# Designing a minibinder for archaeal RNase P component 2

The target is RNase P component 2 from Archaea.

Target sequence: MGVKEFRHRYIVFEIDAPRAIERWELIKEFQRRASQMGLDQSDEIRPWLTAFQTNRGILRCSHCDKDKAIELLTSISEVGDDRVKISISTITTSGTIRKAKESL

Starting binder: SKEDRKVLRLLKFAIAYRAMAKKREKYLSIDEVKAYIVMFEEMEATVKGLKPDDDELKQKALNVIAMAIKDNKDLLKAKQ

This is the structural model for those sequences.
């Protein structure tokens, strides 16, 4: 009996926005969207913001959920209580956090 | 004022996310707990730098954020 191997993917993304976006605003919107998409049903598959600075970040997800995690990121068009309009695009994906951090 | 409104938004977020982390504490990984601590510490720095007219609101926000940080640092120690 084999043990299922957990592998992560790290999605580097960039936000185009009219103002700097704070981490807490982004996490709030990520959590809301993940819930809408059913991606918060298991701690093991839940997307996670592992790094964020200067409107670039790294979202960790299961390798099986890479496409869904990209959909989550690119579907977000507003953040914050002021509902500022944003656009999130992916820059690259990586199997390691070290490689992903090179794109920050 | 604009800064009073931002402090209030940060207070509401801190209350909600402190409660969420507590509700999920058995399921949070060490990395997730560390990420909560980073987020609350950034929020603390933000509130400390704001100059709202309502000083009691600012102090309330700082108190809630401090408790959230303590909760999650204690949880981190328990998981290690």
């Amino acid at each position: 009996m084999g043990v299922k191997e957990f592998r992560h993917r790290y999605i580097v993304f960039e936000i185009d926005a009219p103002r700097a976006i704070e981490r807490w605003e982004l996490i709030k919107e990520f959590q809301r969207r993940a819930s809408q998409m059913g991606l918060d049903q298991s701690d093991e598959i839940r997307p996670w913001l592992t790094a964020f600075q200067t409107n670039r970040g790294i979202l960790r997800c299961s390798h099986c959920d890479k496409d869904k995690a990209i959909e989550l990121l690119t579907s977000i068009s507003e953040v914050g209580d002021d509902r500022v309009k944003i656009s999130i695009s992916t820059i690259t994906t990586s199997g390691t956090i070290r490689k992903a951090k090179e794109s920050l | 004022s604009k800064e009073d409104r931002k402090v209030l938004r940060l207070l509401k977020f801190a209350i909600a996310y402190r409660a969420m982390a507590k509700k999920r504490e058995k399921y949070l990984s060490i990395d997730e707990v560390k990420a909560y601590i980073v987020m609350f510490e950034e929020m603390e720095a933000t509130v400390k730098g704001l100059k709202p007219d309502d000083d009691e609101l600012k102090q309330k926000a700082l108190n809630v954020i401090a408790m959230a940080i303590k909760d999650n640092k204690d949880l981190l120690k328990a998981k290690q």

All structures and binding changes here come from a computational model that judges predicted interfaces, and none is measured.

## The binder's first helix

Problem: Is the L10M mutant predicted to bind the target more strongly?

Solution: Yes, much more strongly. The starting binder has no reliable placement on the target, whereas the mutant settles with M10, in helix 1, against the target's W24. Flexible methionine may fit this aromatic ring better than branched leucine. The mutant becomes the parent sequence, on which further substitutions are made.

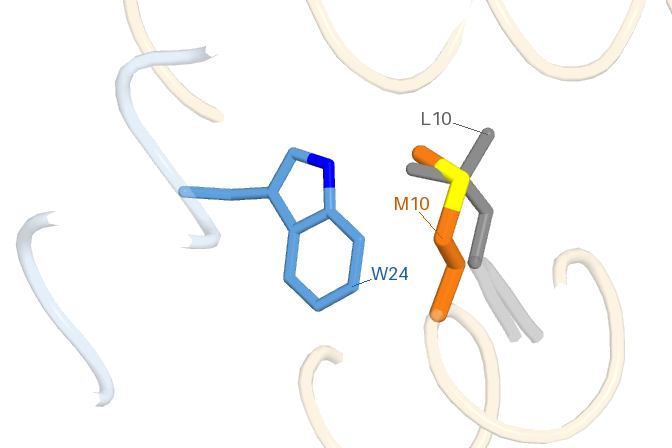
L10M beside the target's W24, with the old side chain gray, the new one orange and the target blue. Dashes in these pictures mark polar contacts in a single prediction; a bond that most other predictions lack is treated as absent in the text.

Problem: Does K6R, also in helix 1, weaken or strengthen the binder's grip?

Solution: It weakens the predicted grip, so K6 stays. Both lysine and arginine form a salt bridge with the target's E22, and the contacts leave the difference unexplained.

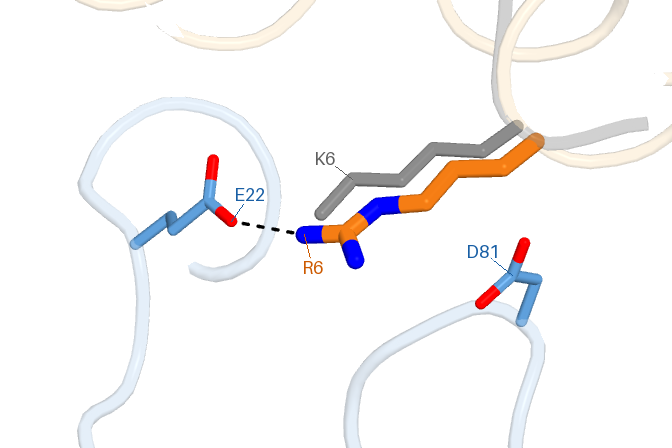
K6R with the target's E22 and D81.

## Both helices and the target's strands and loops

Problem: Is A35D, in helix 2, worth making?

Solution: Probably, yes: a large gain in binding is predicted. Alanine only rests against W48, on a target strand. Aspartate keeps that contact and adds a hydrogen bond to W48, which plausibly fixes the helix in place. The parent sequence now carries L10M and A35D.

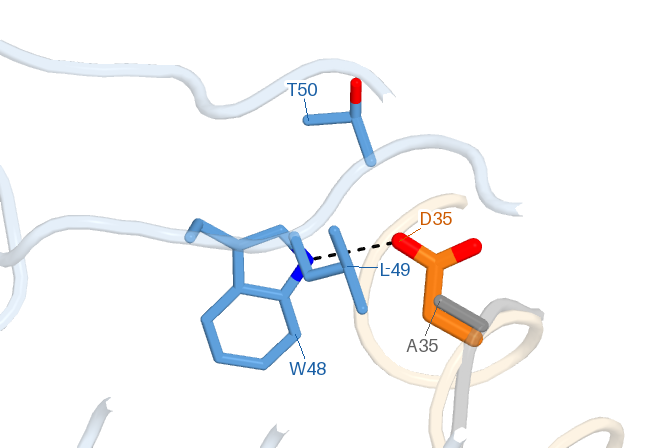
A35D with the target's W48, L49 and T50.

Problem: Would R24K, in helix 1, make the binder better?

Solution: Probably not; predicted binding is far worse. The binder's R24 lies against the target's R46 despite their like charges, and with lysine the binder has no dependable pose. Flat arginine groups can stack, which lysine cannot imitate, but that explanation is tentative.

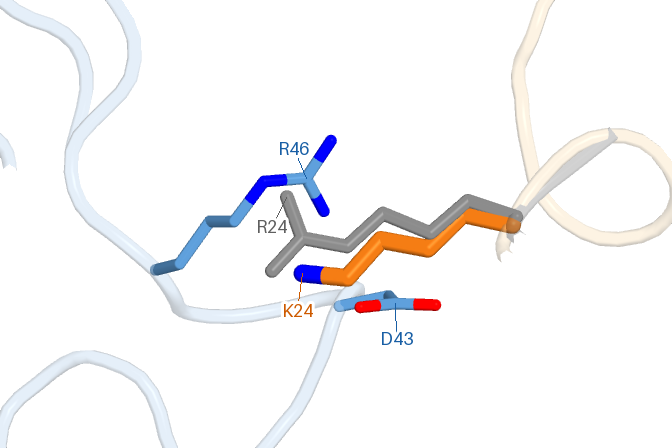
R24K overlaid on the parent's pose, with the target's D43 and R46.

Problem: Is the R24E mutant expected to bind more tightly?

Solution: No, it appears comparable, and R24 stays. Glutamate replaces the like-charge pairing with a salt bridge to the target's R46. That this brings no gain suggests charge alone does not govern the site.

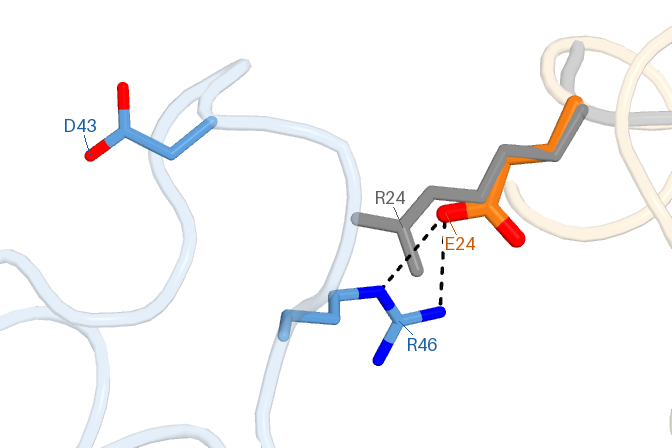
R24E with the target's D43 and R46.

Problem: Does K2R loosen or tighten the binder's hold?

Solution: Neither; the modelled hold is essentially unchanged, and K2 is kept. At this end of helix 1, neither side chain makes lasting contact with the target.

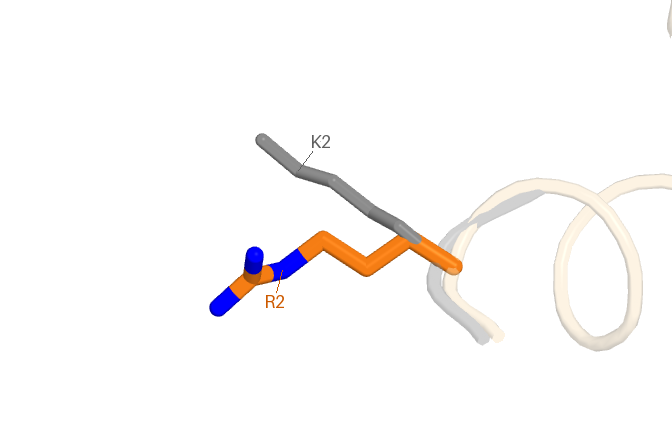
K2R, with no target residue near enough to draw.

Problem: What about V38I in helix 2: is it worth it?

Solution: Not for binding, as no change is expected. Valine and the slightly larger isoleucine both just graze the target's R23, so the extra carbon seems to find nothing to fill. V38 remains.

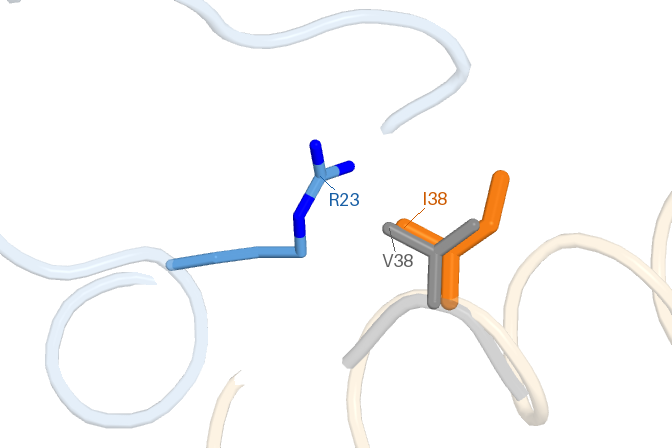
V38I beside the target's R23.

Problem: Would Y27E, in helix 1, improve the binder?

Solution: Probably not; it looks far worse in the prediction. The binder's Y27 only brushes the target's D43, yet the glutamate mutant loses its defined placement. Repulsion from D43 could contribute, as could losing the aromatic ring.

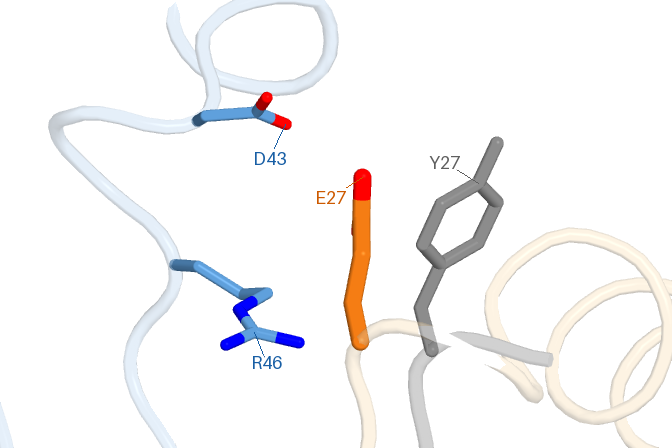
Y27E with the target's D43 and R46.

Problem: Is the D35S mutant predicted to bind more strongly?

Solution: No, much more weakly, so D35 stays. Serine still touches the target's W48 but lacks the hydrogen bond, just as alanine did. Both comparisons point to that bond as the source of aspartate's advantage.

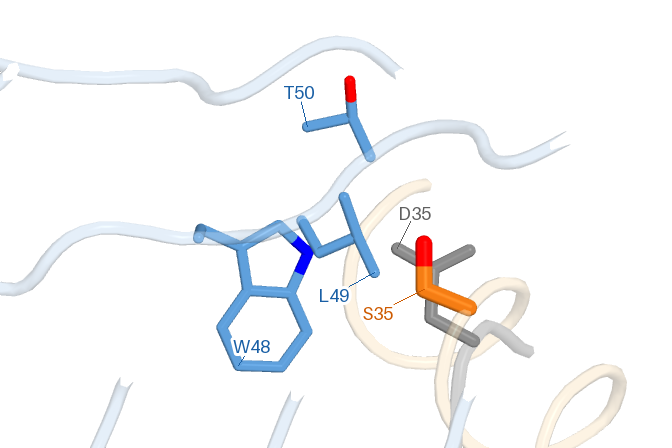
D35S with the target's W48, L49 and T50.

## Around the target's W24 helix and nearby loops

Problem: Does M10I weaken or strengthen the grip?

Solution: Neither; the predicted grip is about the same. Isoleucine also sits against the target's W24, but other contacts shift. The binder's F13 gains the target's E25, and its Y17 meets W24 and hydrogen-bonds to that residue's backbone. Meanwhile, the binder's K6 loses the target's E22, and its M39 loses the target's I27. These changes may cancel, and M10 is retained.

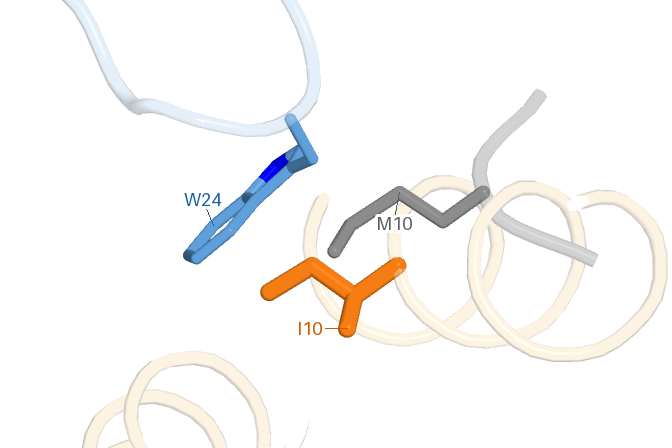
M10I beside the target's W24.

Problem: Is M39E, in helix 2, a worthwhile substitution?

Solution: Probably not; binding is predicted to fall sharply. Methionine nestles against the target's R23, W24 and I27, while the glutamate mutant finds no convincing pose. Burying a charge on this largely nonpolar patch is probably costly, even with an arginine nearby.

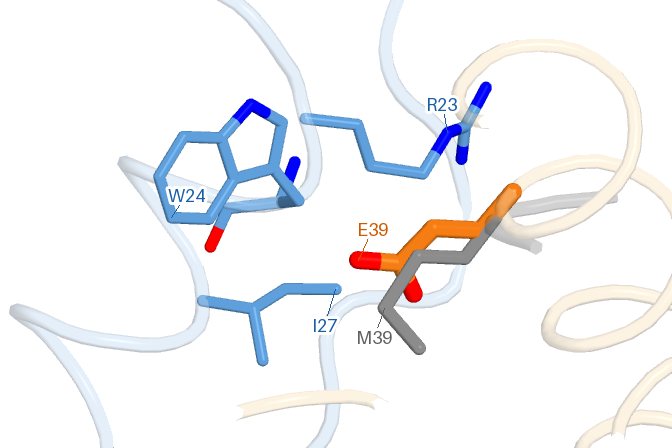
M39E overlaid on the parent's pose, with the target's R23, W24 and I27.

Problem: Would R9W, in helix 1, make a better binder?

Solution: Probably not; modelled binding is far worse. Arginine lies along the target's D81 and forms a salt bridge with it. Bulky, neutral tryptophan cannot supply that pairing, which may be why the mutant has no settled position.

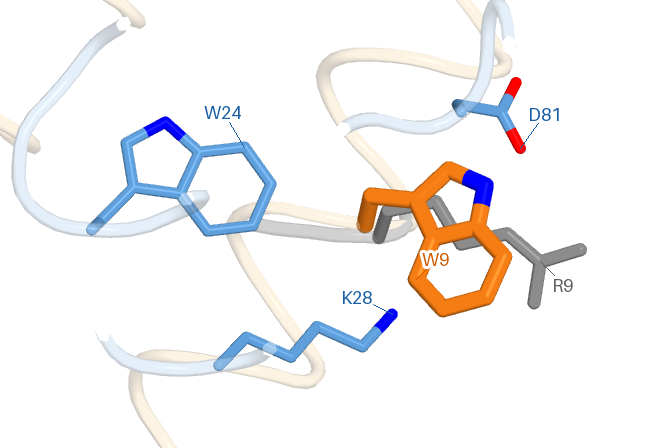
R9W overlaid on the parent's pose, with the target's W24, K28 and D81.

## The middle and far end of helix 1

Problem: Is the R24V mutant expected to bind more strongly?

Solution: No, far more weakly. Short valine loses arginine's contact with the target's R46 and finds no steady replacement. The binder's Y17 also comes away from the target's I27, so the effect seems to spread along the helix.

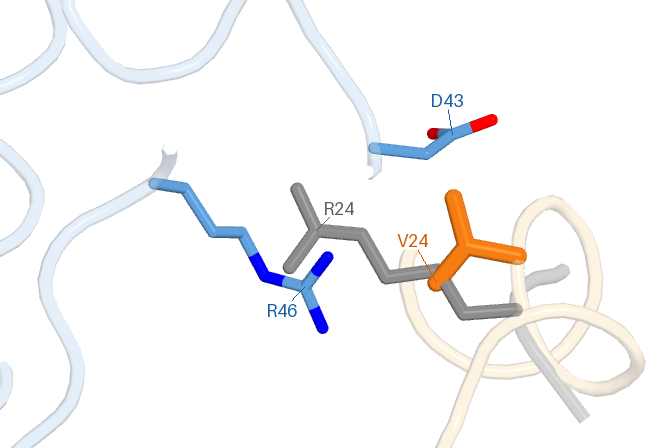
R24V with the target's D43 and R46.

Problem: Does M10Y loosen or tighten the hold?

Solution: It greatly loosens the predicted hold. Tyrosine keeps methionine's contact with the target's W24 and adds hydrogen bonds to W24 and E22, but the binder's K6 loses its salt bridge to E22. M10I loses that bridge with no net penalty, so the larger ring may simply fit poorly.

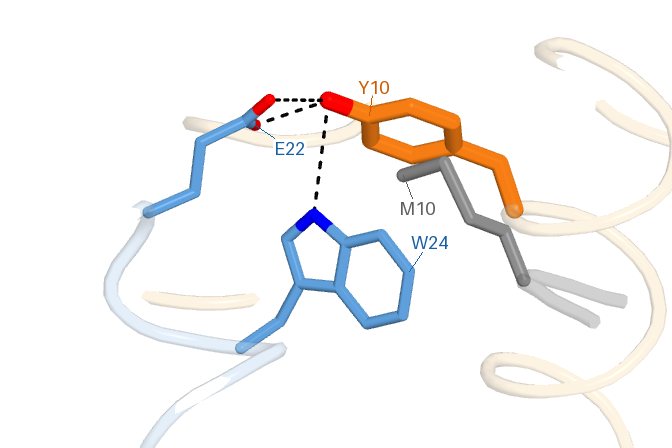
M10Y with the target's E22 and W24.

Problem: And R24H, is that worth making?

Solution: Not for binding; no change is expected, and R24 stays. Histidine only skims the target's R46, where arginine lies firmly against it. Arginine, glutamate and histidine all end in flat polar groups, unlike lysine and valine, but the contacts do not establish why they fare better.

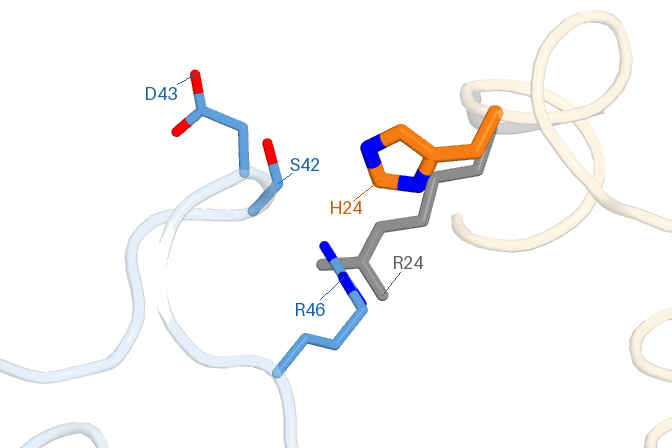
R24H with the target's S42, D43 and R46.

Problem: Would Y17I make the binder better?

Solution: Probably not; the prediction is far worse. Tyrosine spans the target's I27 and Q31, while isoleucine keeps no steady contact, presumably for lack of reach. A salt bridge gained between the binder's E32 and the target's R46 does not compensate.

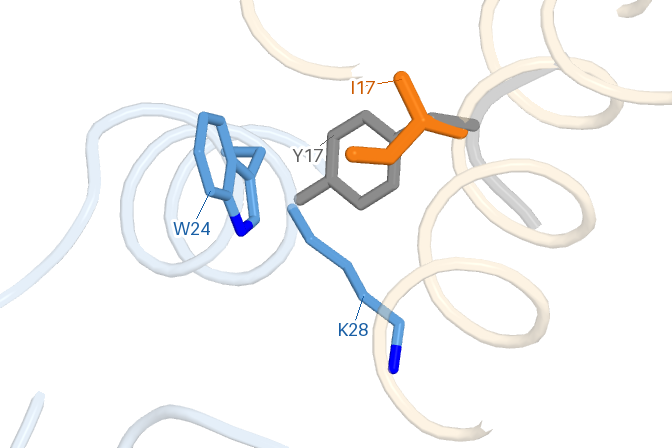
Y17I with the parent overlaid on the mutant's pose, and the target's W24 and K28.

Problem: Is the Y27I mutant predicted to bind more tightly?

Solution: No, much more weakly. Isoleucine makes fuller contact with the target's D43 than tyrosine does. The binder's E32 also pairs with the target's R46, and its Y36 hydrogen-bonds to the target's Q31, but its Y17 loses the target's I27. Since neutral isoleucine and charged glutamate both fare badly, tyrosine may help shape the binder itself.

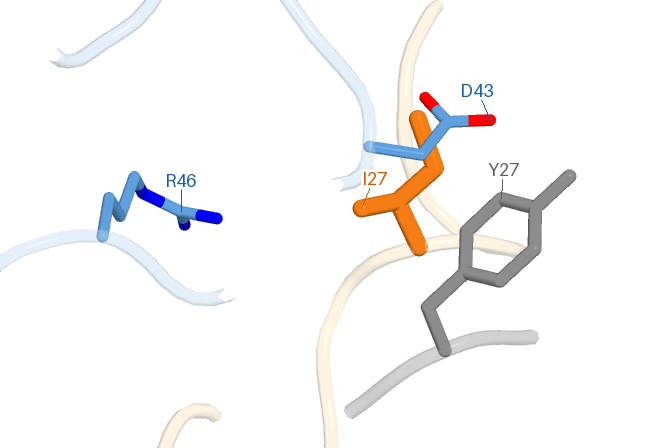
Y27I with the target's D43 and R46.

Problem: Does F13R weaken or strengthen the grip?

Solution: It severely weakens the predicted grip. Phenylalanine lies among the target's W24, I27 and K28, whereas arginine leaves the binder without a reliable pose. It probably sacrifices nonpolar packing while bringing positive charge near K28.

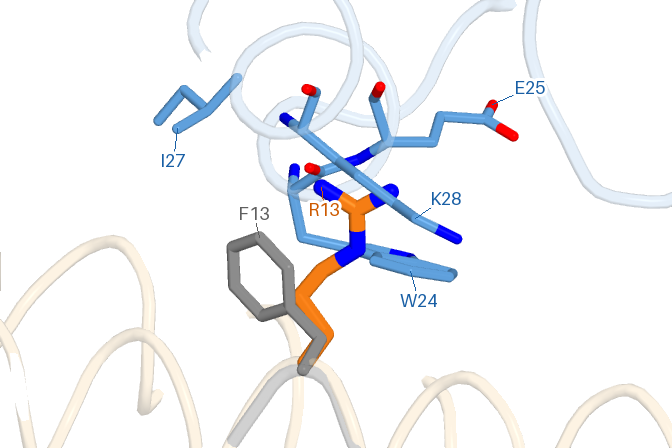
F13R overlaid on the parent's pose, with the target's W24, E25, I27 and K28.

## What the target wants from a binder

The best design carries L10M and A35D. Its interface is modelled with confidence, and it is predicted to bind far better than the starting binder.

Final sequence: SKEDRKVLRMLKFAIAYRAMAKKREKYLSIDEVKDYIVMFEEMEATVKGLKPDDDELKQKALNVIAMAIKDNKDLLKAKQ

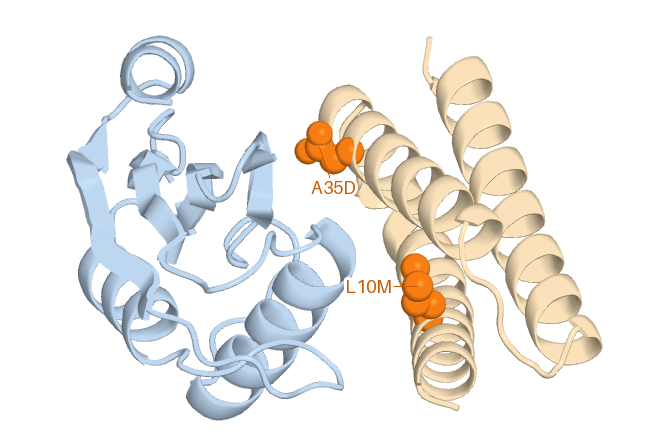
The final complex, with the target pale blue, the binder pale orange and the substituted side chains as orange spheres.

On the target helix bearing W24 and I27, the predictions favor nonpolar and aromatic cover: methionine or isoleucine at binder position 10, phenylalanine at 13, tyrosine at 17 and methionine at 39. They disfavor the charges tried at 13 and 39, tyrosine at 10 and isoleucine at 17.

At the target's W48, they favor aspartate at binder position 35, which provides the hydrogen bond that alanine and serine lack. The binder's L28, E32 and Y36 also surround W48, though their importance is untested.

Around these patches, the predictions favor lysine over arginine at binder position 6, facing the target's E22, and arginine over tryptophan at 9, facing D81. The binder's R5, E32 and E42 form further, untested salt bridges with the target's D81, R60 and R23, respectively.

Near the target's D43 and R46, they favor keeping the binder's Y27, despite its light contact. Binder position 24 accepts arginine, glutamate or histidine, while lysine and valine are best avoided. The conservative substitutions at binder positions 2 and 38 make no predicted difference.